Designing a minibinder for a colicin D immunity domain protein

The target is a colicin D immunity protein domain-containing protein from Eubacteriales, and the sequence shown may be just one domain of it. The site is a helical surface where many acidic side chains lie alongside aromatic and polar ones.

Target sequence: MKKIRSLLELMQKNIENGYKSEHAFSTLIEDYIHDNFWQINEENEDVATYLNDDVLDICEQTELGLEGTQFRTEVVEAYHKLLKMAEMIGEAGAR

Starting binder, 63 residues: NLSSSEGLKEAIKRTFEQAKSGEAVEKLKEAFEALEKSDLSEHEKRRRLREVFKELWKVVKAA

In silico complex, binder last:
Amino acid sequence: MKKIRSLLELMQKNIENGYKSEHAFSTLIEDYIHDNFWQINEENEDVATYLNDDVLDICEQTELGLEGTQFRTEVVEAYHKLLKMAEMIGEAGAR
Amino acid sequence: NLSSSEGLKEAIKRTFEQAKSGEAVEKLKEAFEALEKSDLSEHEKRRRLREVFKELWKVVKAA
Repeated sequence: MKKIRSLLELMQKNIENGYKSEHAFSTLIEDYIHDNFWQINEENEDVATYLNDDVLDICEQTELGLEGTQFRTEVVEAYHKLLKMAEMIGEAGAR
Repeated sequence: NLSSSEGLKEAIKRTFEQAKSGEAVEKLKEAFEALEKSDLSEHEKRRRLREVFKELWKVVKAA
């Protein structure tokens, strides 16, 4: 639960406070996922699968320097889906 | 503008350790090794390494 919560905090901070660029934010997410993937999988296999299947694709879109509103829409949606998945596991720790 | 590939490579290596042997796993291993030795730019290597990781993870989860 610790690794997933830290990812959610990283995402929330950048969504709410802003990010330098889509590529910079996506790089932070991707590096975190890869650095911690198997710990995330131990905490919640469904979260690990969603990160690998969908979230990494969102991050990959920013590598060519393409700008667009699609990245923000998709990363915010991903954040909310991850929150929902994490609530199923860490309900007692939410407070 | 350089991104680190260290975490991605380590994630791939750990996933190979979890994978059951088989034709799909061996082909992905060959692709991984070829990418590490290639002359591709760091951006192209990272893009292709992501594809290796995605496919390998699918194989591990399906088993």

Every structure here, like every gain, loss or tie, is a computational estimate rather than a measurement.

At the start, the binder's helix 1 sets Leu8 against target His34, and Thr15 and Gln18 against target Trp38. Helix 3 brings Phe53, Trp57 and Val60 to the aromatic patch, while its Arg46, Arg50, Lys54 and Lys61 form salt bridges. Each variant makes one change to the baseline, the best binder so far.

Problem: Should I expect Trp57 to Tyr, in helix 3, to boost binding?

Solution: Yes, a large boost is predicted, and this variant becomes the baseline. Tyrosine keeps tryptophan's contacts with target Phe37, Trp38, Asn41 and Asn52, reaches Ala48 and Thr49, and hydrogen bonds to Asn41 and Thr49. A ring tipped with a hydroxyl seems well suited to this partly aromatic, partly polar surface. Nearby, binder Lys54 gains contact with target Leu56 and a backbone hydrogen bond to Asn52.

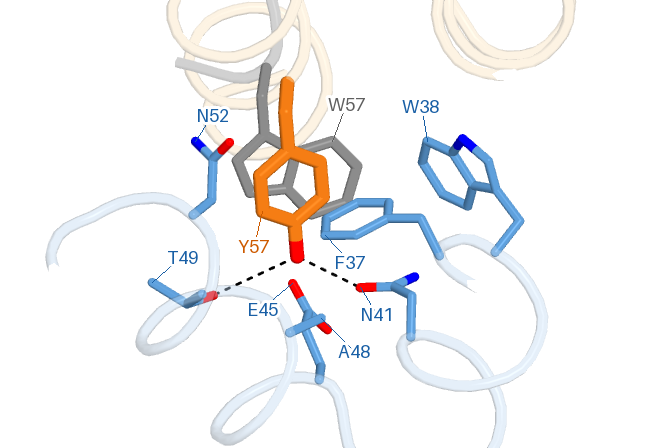
Binder Trp57 (gray) to Tyr (orange), with target residues in blue, including Phe37, Trp38, Asn41 and Thr49. Each close-up shows one of several predicted models, with close polar atoms joined by dashes; the discussion ignores those that don't recur across predictions.

Problem: If we change Tyr57 to Glu, do we lose affinity?

Solution: Yes, predicted affinity falls, so Tyr57 stays. Glutamate hydrogen bonds to target Thr49 and Asn52 but gives up Trp38, Asn41 and Ala48. It also puts a negative charge near target Asp53, and repulsion probably adds to the cost of the lost packing.

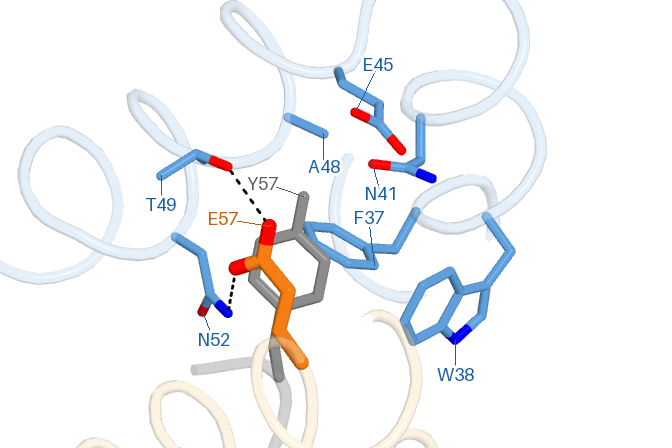
Binder Tyr57 to Glu, with target Phe37, Trp38, Thr49 and Asn52.

Problem: With Lys54 to Phe in helix 3, would you call the binder stronger or weaker?

Solution: Much weaker, by prediction, and the change is dropped. Lysine forms salt bridges with target Asp57 and Glu60, which an uncharged ring cannot do. That loss is a plausible cause, but the variant cannot be placed reliably on the target, so its contacts are unknown.

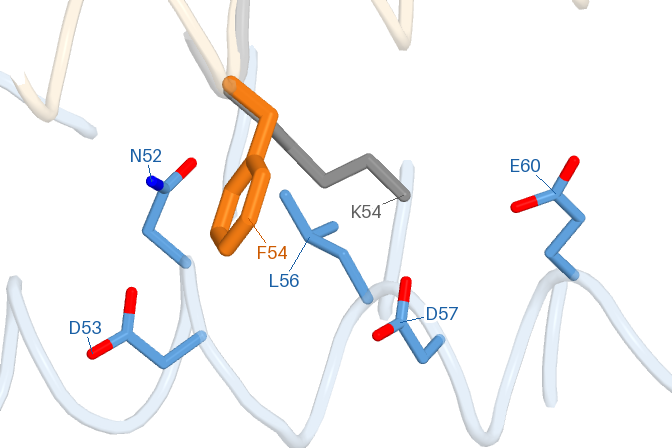
Binder Lys54 to Phe, overlaid on the baseline pose, with target Asn52, Leu56, Asp57 and Glu60.

Problem: Does Tyr57 to Phe do anything to binding at all?

Solution: Yes, it greatly weakens modelled binding, and the baseline stands. The ring still meets target Phe37, Trp38, Asn41 and Asn52, but loses its packing against Ala48 and Thr49 and its hydrogen bonds. Since only the hydroxyl is removed, that group appears central to tyrosine's advantage.

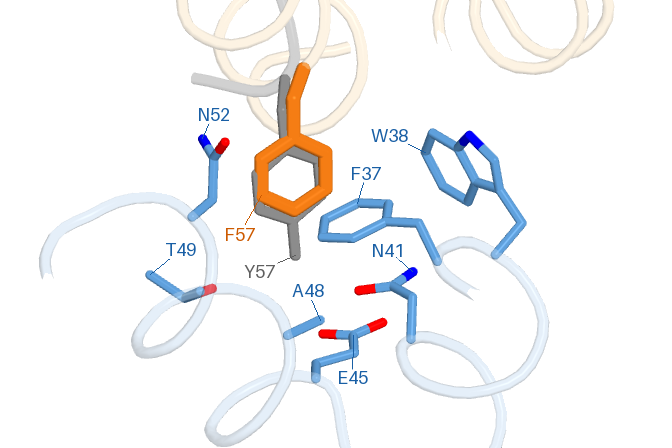
Binder Tyr57 to Phe, with target Phe37, Asn41, Ala48 and Thr49.

Problem: Would Lys61 to Asn, near the end of helix 3, hurt the binder's grip?

Solution: Yes, the predicted grip is far weaker, so lysine remains. Asparagine trades contact with target Thr49 for a hydrogen bond to Glu45, and binder Lys54 loses touch with target Leu56. A short, neutral side chain may lack the reach and charge that suit this acidic edge.

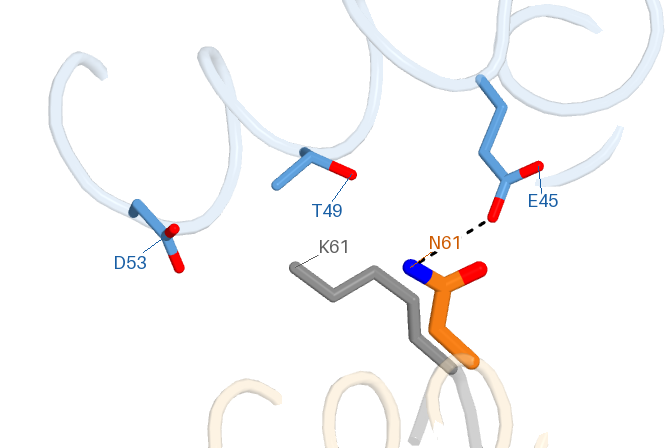
Binder Lys61 to Asn, with target Glu45, Thr49 and Asp53.

Problem: Should I expect Leu8 to Arg, in helix 1, to improve binding?

Solution: No, expect a steep decline, and Leu8 is kept. Arginine still lies against target His34 and adds a salt bridge to Glu30. However, binder Lys54 loses its bridge to target Glu60, and binder Tyr57 its packing against target Asn41. The new charge pair may come at the expense of how helix 3 sits.

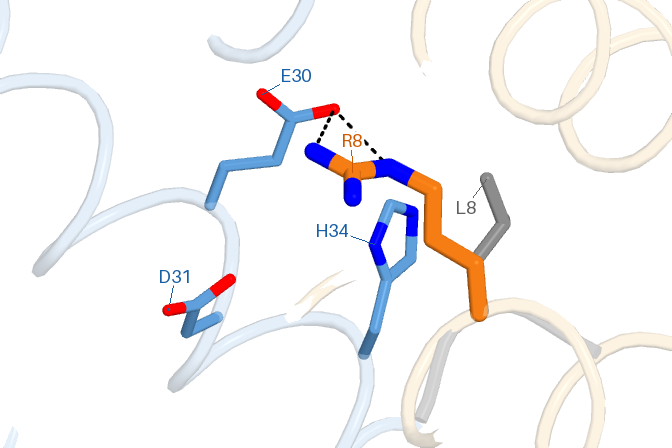
Binder Leu8 to Arg, with target Glu30, Asp31 and His34.

Problem: If we change Thr15 to Tyr in helix 1, does affinity suffer?

Solution: Yes, computed affinity drops sharply, and threonine stays. Threonine both touches target Trp38 and hydrogen bonds to it. Tyrosine reaches target Phe37 as well but forfeits that bond, and binder Tyr57 loses contact with target Trp38. The added ring may crowd a patch that is already well covered.

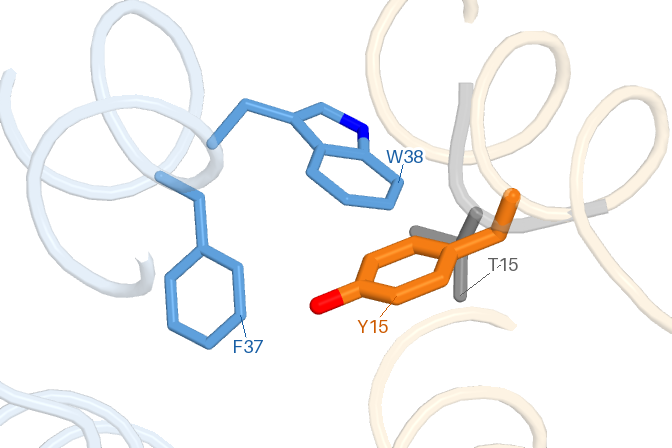
Binder Thr15 to Tyr, with target Phe37 and Trp38.

Problem: Would Tyr57 to Ala give a stronger or weaker binder?

Solution: A far weaker one is predicted, so the baseline holds. No dependable bound arrangement emerges for this variant. Presumably a methyl group cannot replace the ring against target Phe37 and Trp38, or the hydrogen bonds to Asn41 and Thr49.

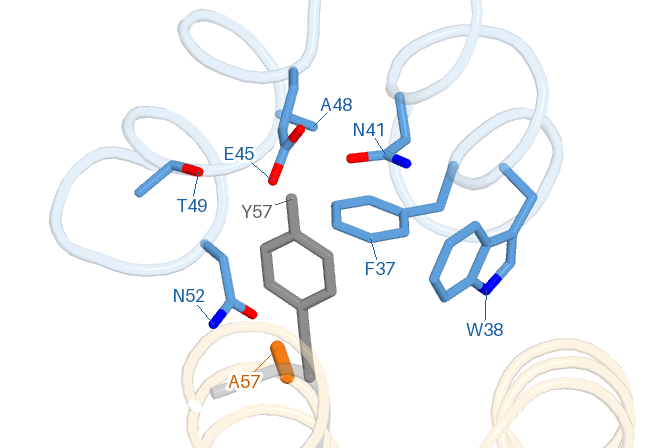
Binder Tyr57 to Ala, overlaid on the baseline pose, with target Phe37, Trp38, Asn41 and Thr49.

Problem: Does Gln18 to Arg, in helix 1, have any effect on binding?

Solution: Yes, it strengthens predicted binding, and Arg18 joins Tyr57 in the baseline. Both side chains rest on target Trp38, though arginine's flat, charged tip may suit the ring better. Binder Lys61 also gains contact with target Glu45 and a hydrogen bond to Thr49, so some of the benefit could be indirect.

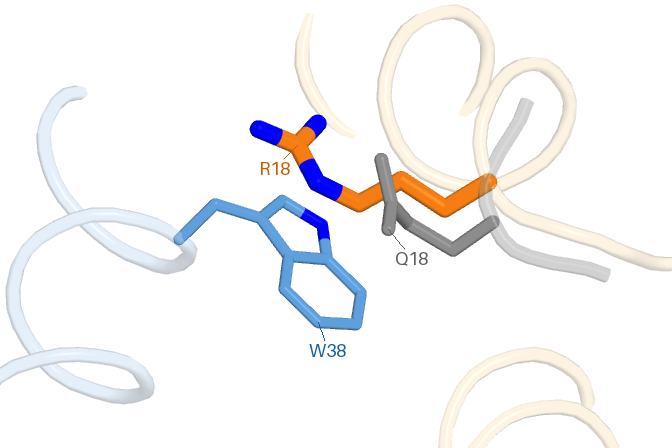
Binder Gln18 to Arg, with target Trp38.

Problem: Would Lys61 to His loosen the binder's hold?

Solution: Yes, the modelled hold is much weaker, and the change is discarded. Histidine still touches target Glu45 but lacks the hydrogen bond to Thr49. Binder Phe53 also loses target Leu56, and binder Lys54 its backbone bond to target Asn52. As with asparagine, a shorter, largely neutral side chain seems a poor substitute.

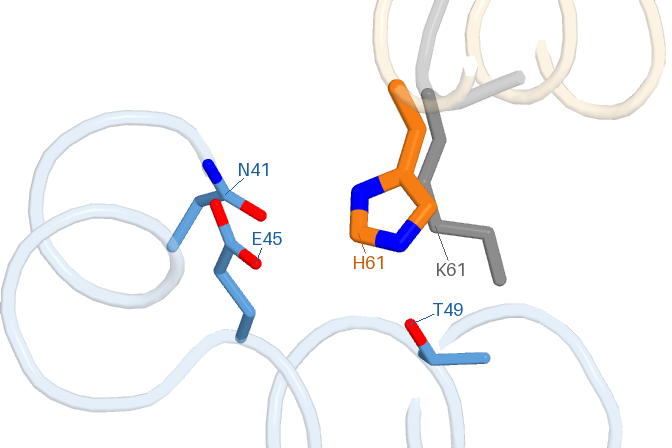
Binder Lys61 to His, with target Asn41, Glu45 and Thr49.

Problem: Should I expect a boost from Arg46 to Tyr, early in helix 3?

Solution: No, expect binding to decline, so Arg46 stays. Its salt bridges to target Glu30 and Glu63 give way to a hydrogen bond with Glu30 and packing against Glu60 and Glu63. Binder Arg50 loses its own salt bridges too. New contacts from binder Ser4 and His43 apparently cannot make up for the lost charge pairing.

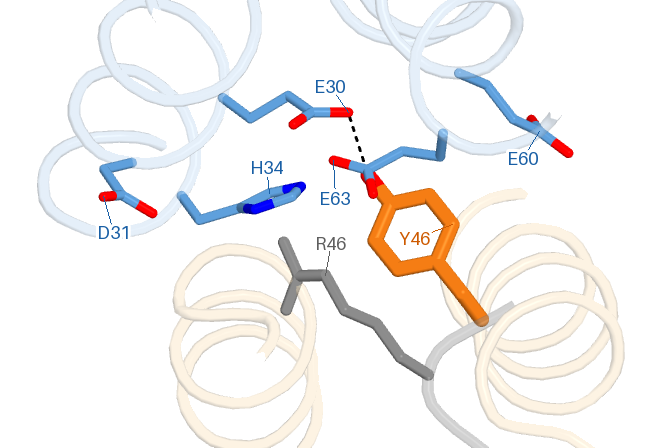
Binder Arg46 to Tyr, with target Glu30, Glu60 and Glu63.

Problem: If we change Leu8 to Phe, do we give up affinity?

Solution: Yes, predicted affinity falls, and leucine is retained. The ring reaches beyond target His34 to Glu30 and Leu56. Meanwhile binder Phe53 loses target His34, binder Ser4 its hydrogen bond to target Asp31, and binder Lys54 its bridge to target Glu60. Both larger residues tried here seem to disturb other contacts.

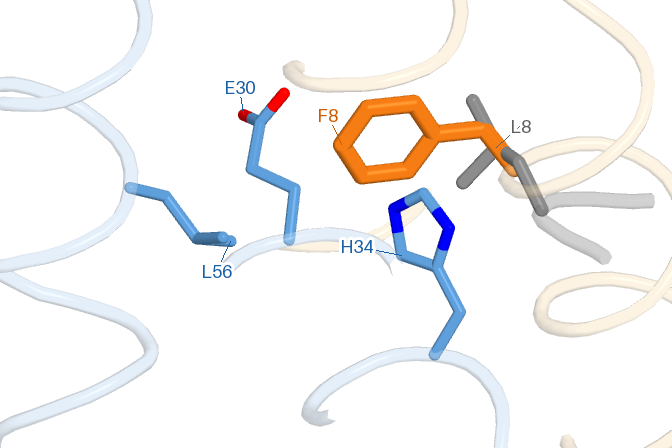
Binder Leu8 to Phe, with target Glu30, His34 and Leu56.

Problem: Does Arg50 to Met, in helix 3, leave the binder stronger or weaker?

Solution: Weaker, as computed, so arginine remains. Methionine lies against target Glu30, His34 and Leu56 but cannot keep the salt bridges to Glu30 and Glu63. This acidic cluster appears to favor positive charge over nonpolar contact.

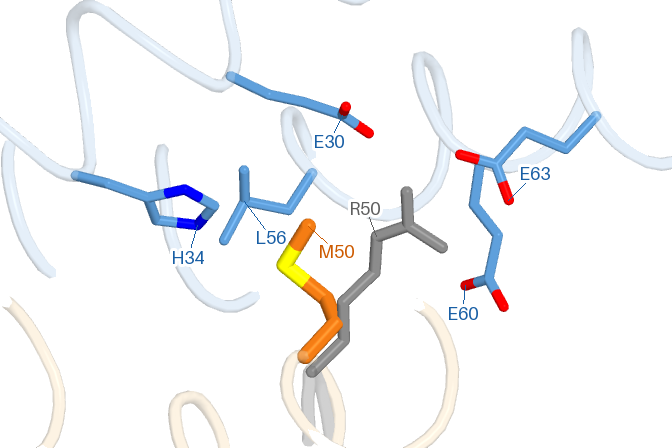
Binder Arg50 to Met, with target Glu30, His34, Leu56 and Glu63.

Problem: Does Lys58 to Ser, also in helix 3, matter to binding?

Solution: Yes, it weakens predicted binding and is not kept. Lysine only grazes target Asn52 and Asp53, and serine makes no lasting contact, so the contacts do not explain the result. Longer-range attraction to the acidic surface, or serine's lower tendency to form helices, might contribute.

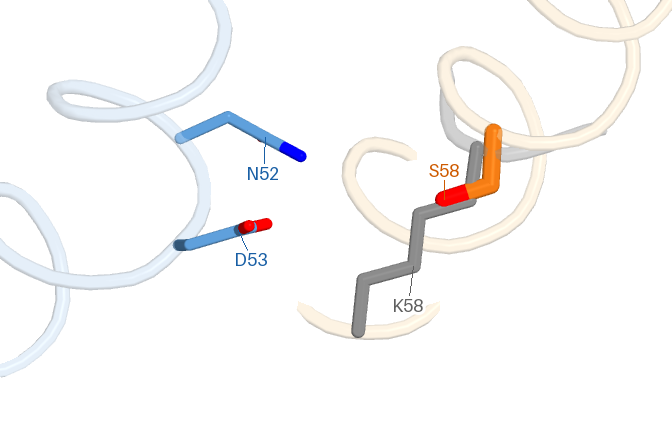
Binder Lys58 to Ser, with target Asn52 and Asp53.

Problem: Would the Arg18 to Tyr variant hurt the binder's grip?

Solution: No, binding is expected to hold about steady, and the baseline keeps Arg18. Tyrosine rests against target Trp38 as arginine does, which suggests that positive charge is not essential here.

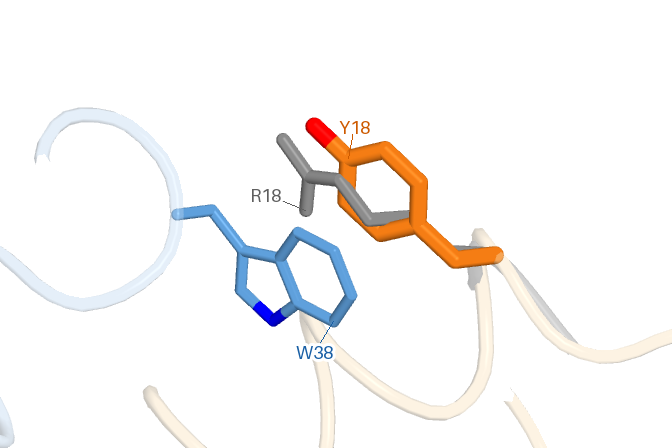
Binder Arg18 to Tyr, with target Trp38.

Problem: Should I expect Val60 to Leu, late in helix 3, to help binding?

Solution: No, expect a large decline, so valine stays. Either residue touches target Trp38, but with leucine, binder Lys54 loses its bridge to target Glu60 and binder Lys61 its contact with target Glu45. The longer side chain may nudge the helix out of place.

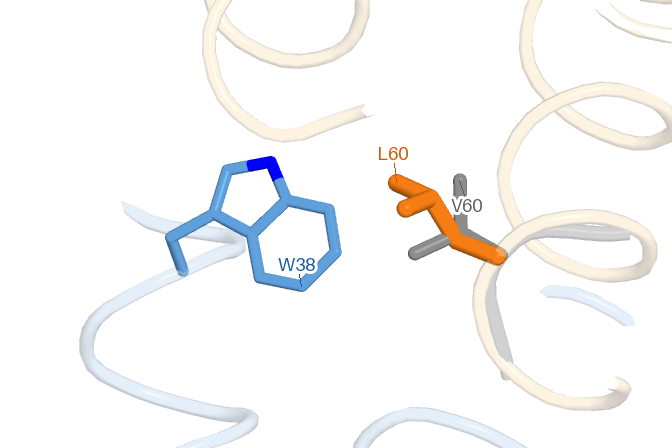
Binder Val60 to Leu, with target Trp38.

Problem: If we change Gly7 to Arg in helix 1, do we lose affinity?

Solution: No, we gain predicted affinity, and Arg7 enters the baseline. Glycine hardly reaches target His34 and Asp35, whereas arginine lies along Asp31 and Asp35 and forms salt bridges with both. The gain probably comes from pairing these acids without sacrificing other contacts, and replacing glycine may also steady the helix.

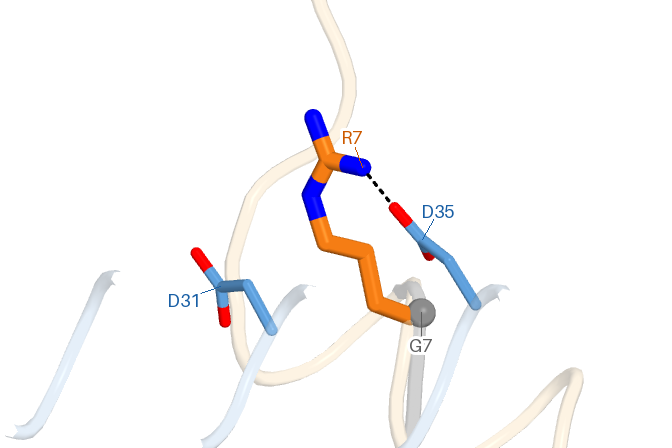
Binder Gly7 to Arg, with target Asp31 and Asp35.

Problem: With Arg18 to His, would you call the binder stronger or weaker?

Solution: Neither, as predicted binding is comparable, and Arg18 stays. Histidine keeps the contact with target Trp38. Like arginine and tyrosine, it offers a broad, flat group, which may be what this position needs.

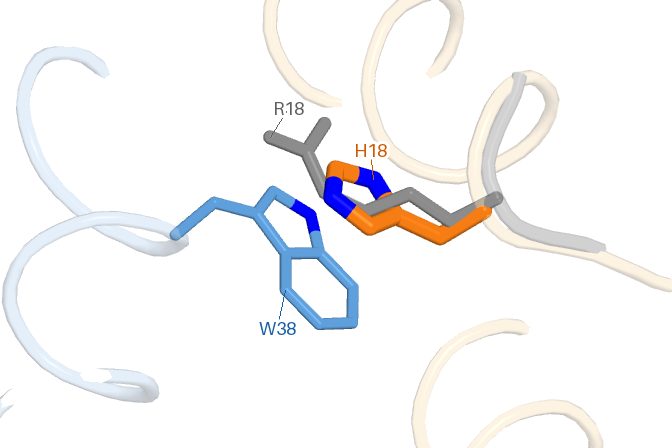
Binder Arg18 to His, with target Trp38.

Problem: Does Tyr57 to Met make any difference to binding?

Solution: Yes, modelled binding is far weaker, and tyrosine is kept. Methionine still touches target Phe37, Trp38 and Asn52, but loses Ala48 and the hydrogen bonds to Asn41 and Thr49. Binder Lys61 gains a bond to target Asn41 while leaving Glu45. Nonpolar bulk alone again seems insufficient.

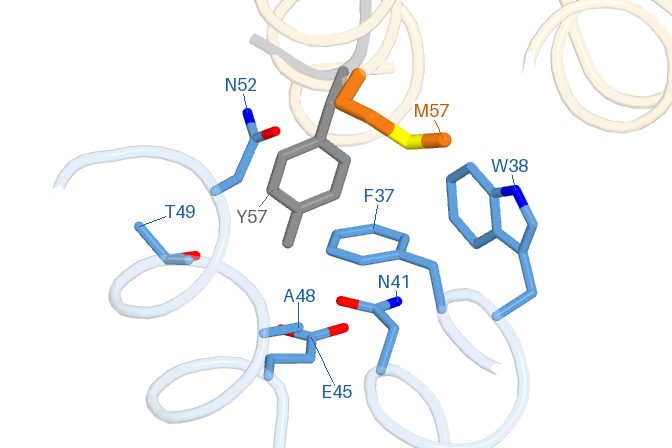
Binder Tyr57 to Met, with target Phe37, Trp38, Asn41, Thr49 and Asn52.

The best design overall combines Trp57 to Tyr, Gln18 to Arg and Gly7 to Arg. It is predicted to bind far better than the starting design, and its interface is modelled with confidence.

Final binder sequence: NLSSSERLKEAIKRTFERAKSGEAVEKLKEAFEALEKSDLSEHEKRRRLREVFKELYKVVKAA

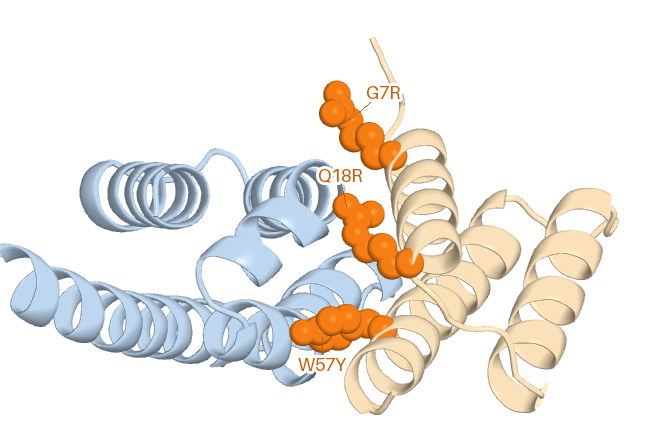
The final complex, with the target pale blue, the binder pale orange, and binder Arg7, Arg18 and Tyr57 as orange spheres.

At the center of the interface, the predictions favor tyrosine at binder position 57, with its ring against target Phe37 and Trp38 and hydrogen bonds to Asn41 and Thr49. Around target Trp38, they favor the binder's compact Thr15 and Val60, plus a broad, flat group at position 18, where Arg, Tyr and His fare alike. Binder Leu8 and Phe53 cover target His34, although no variant tests Phe53.

Around that core, the predictions favor long, positive side chains on the binder: Arg7 for target Asp31 and Asp35, Arg46 and Arg50 for target Glu30 and Glu63, and Lys54 for target Asp57 and Glu60, with lysine also at positions 58 and 61. They argue against removing the helix 3 positive charges, placing an acid at position 57 or losing its hydroxyl, and enlarging positions 8, 15 or 60, where added bulk comes with lost contacts elsewhere.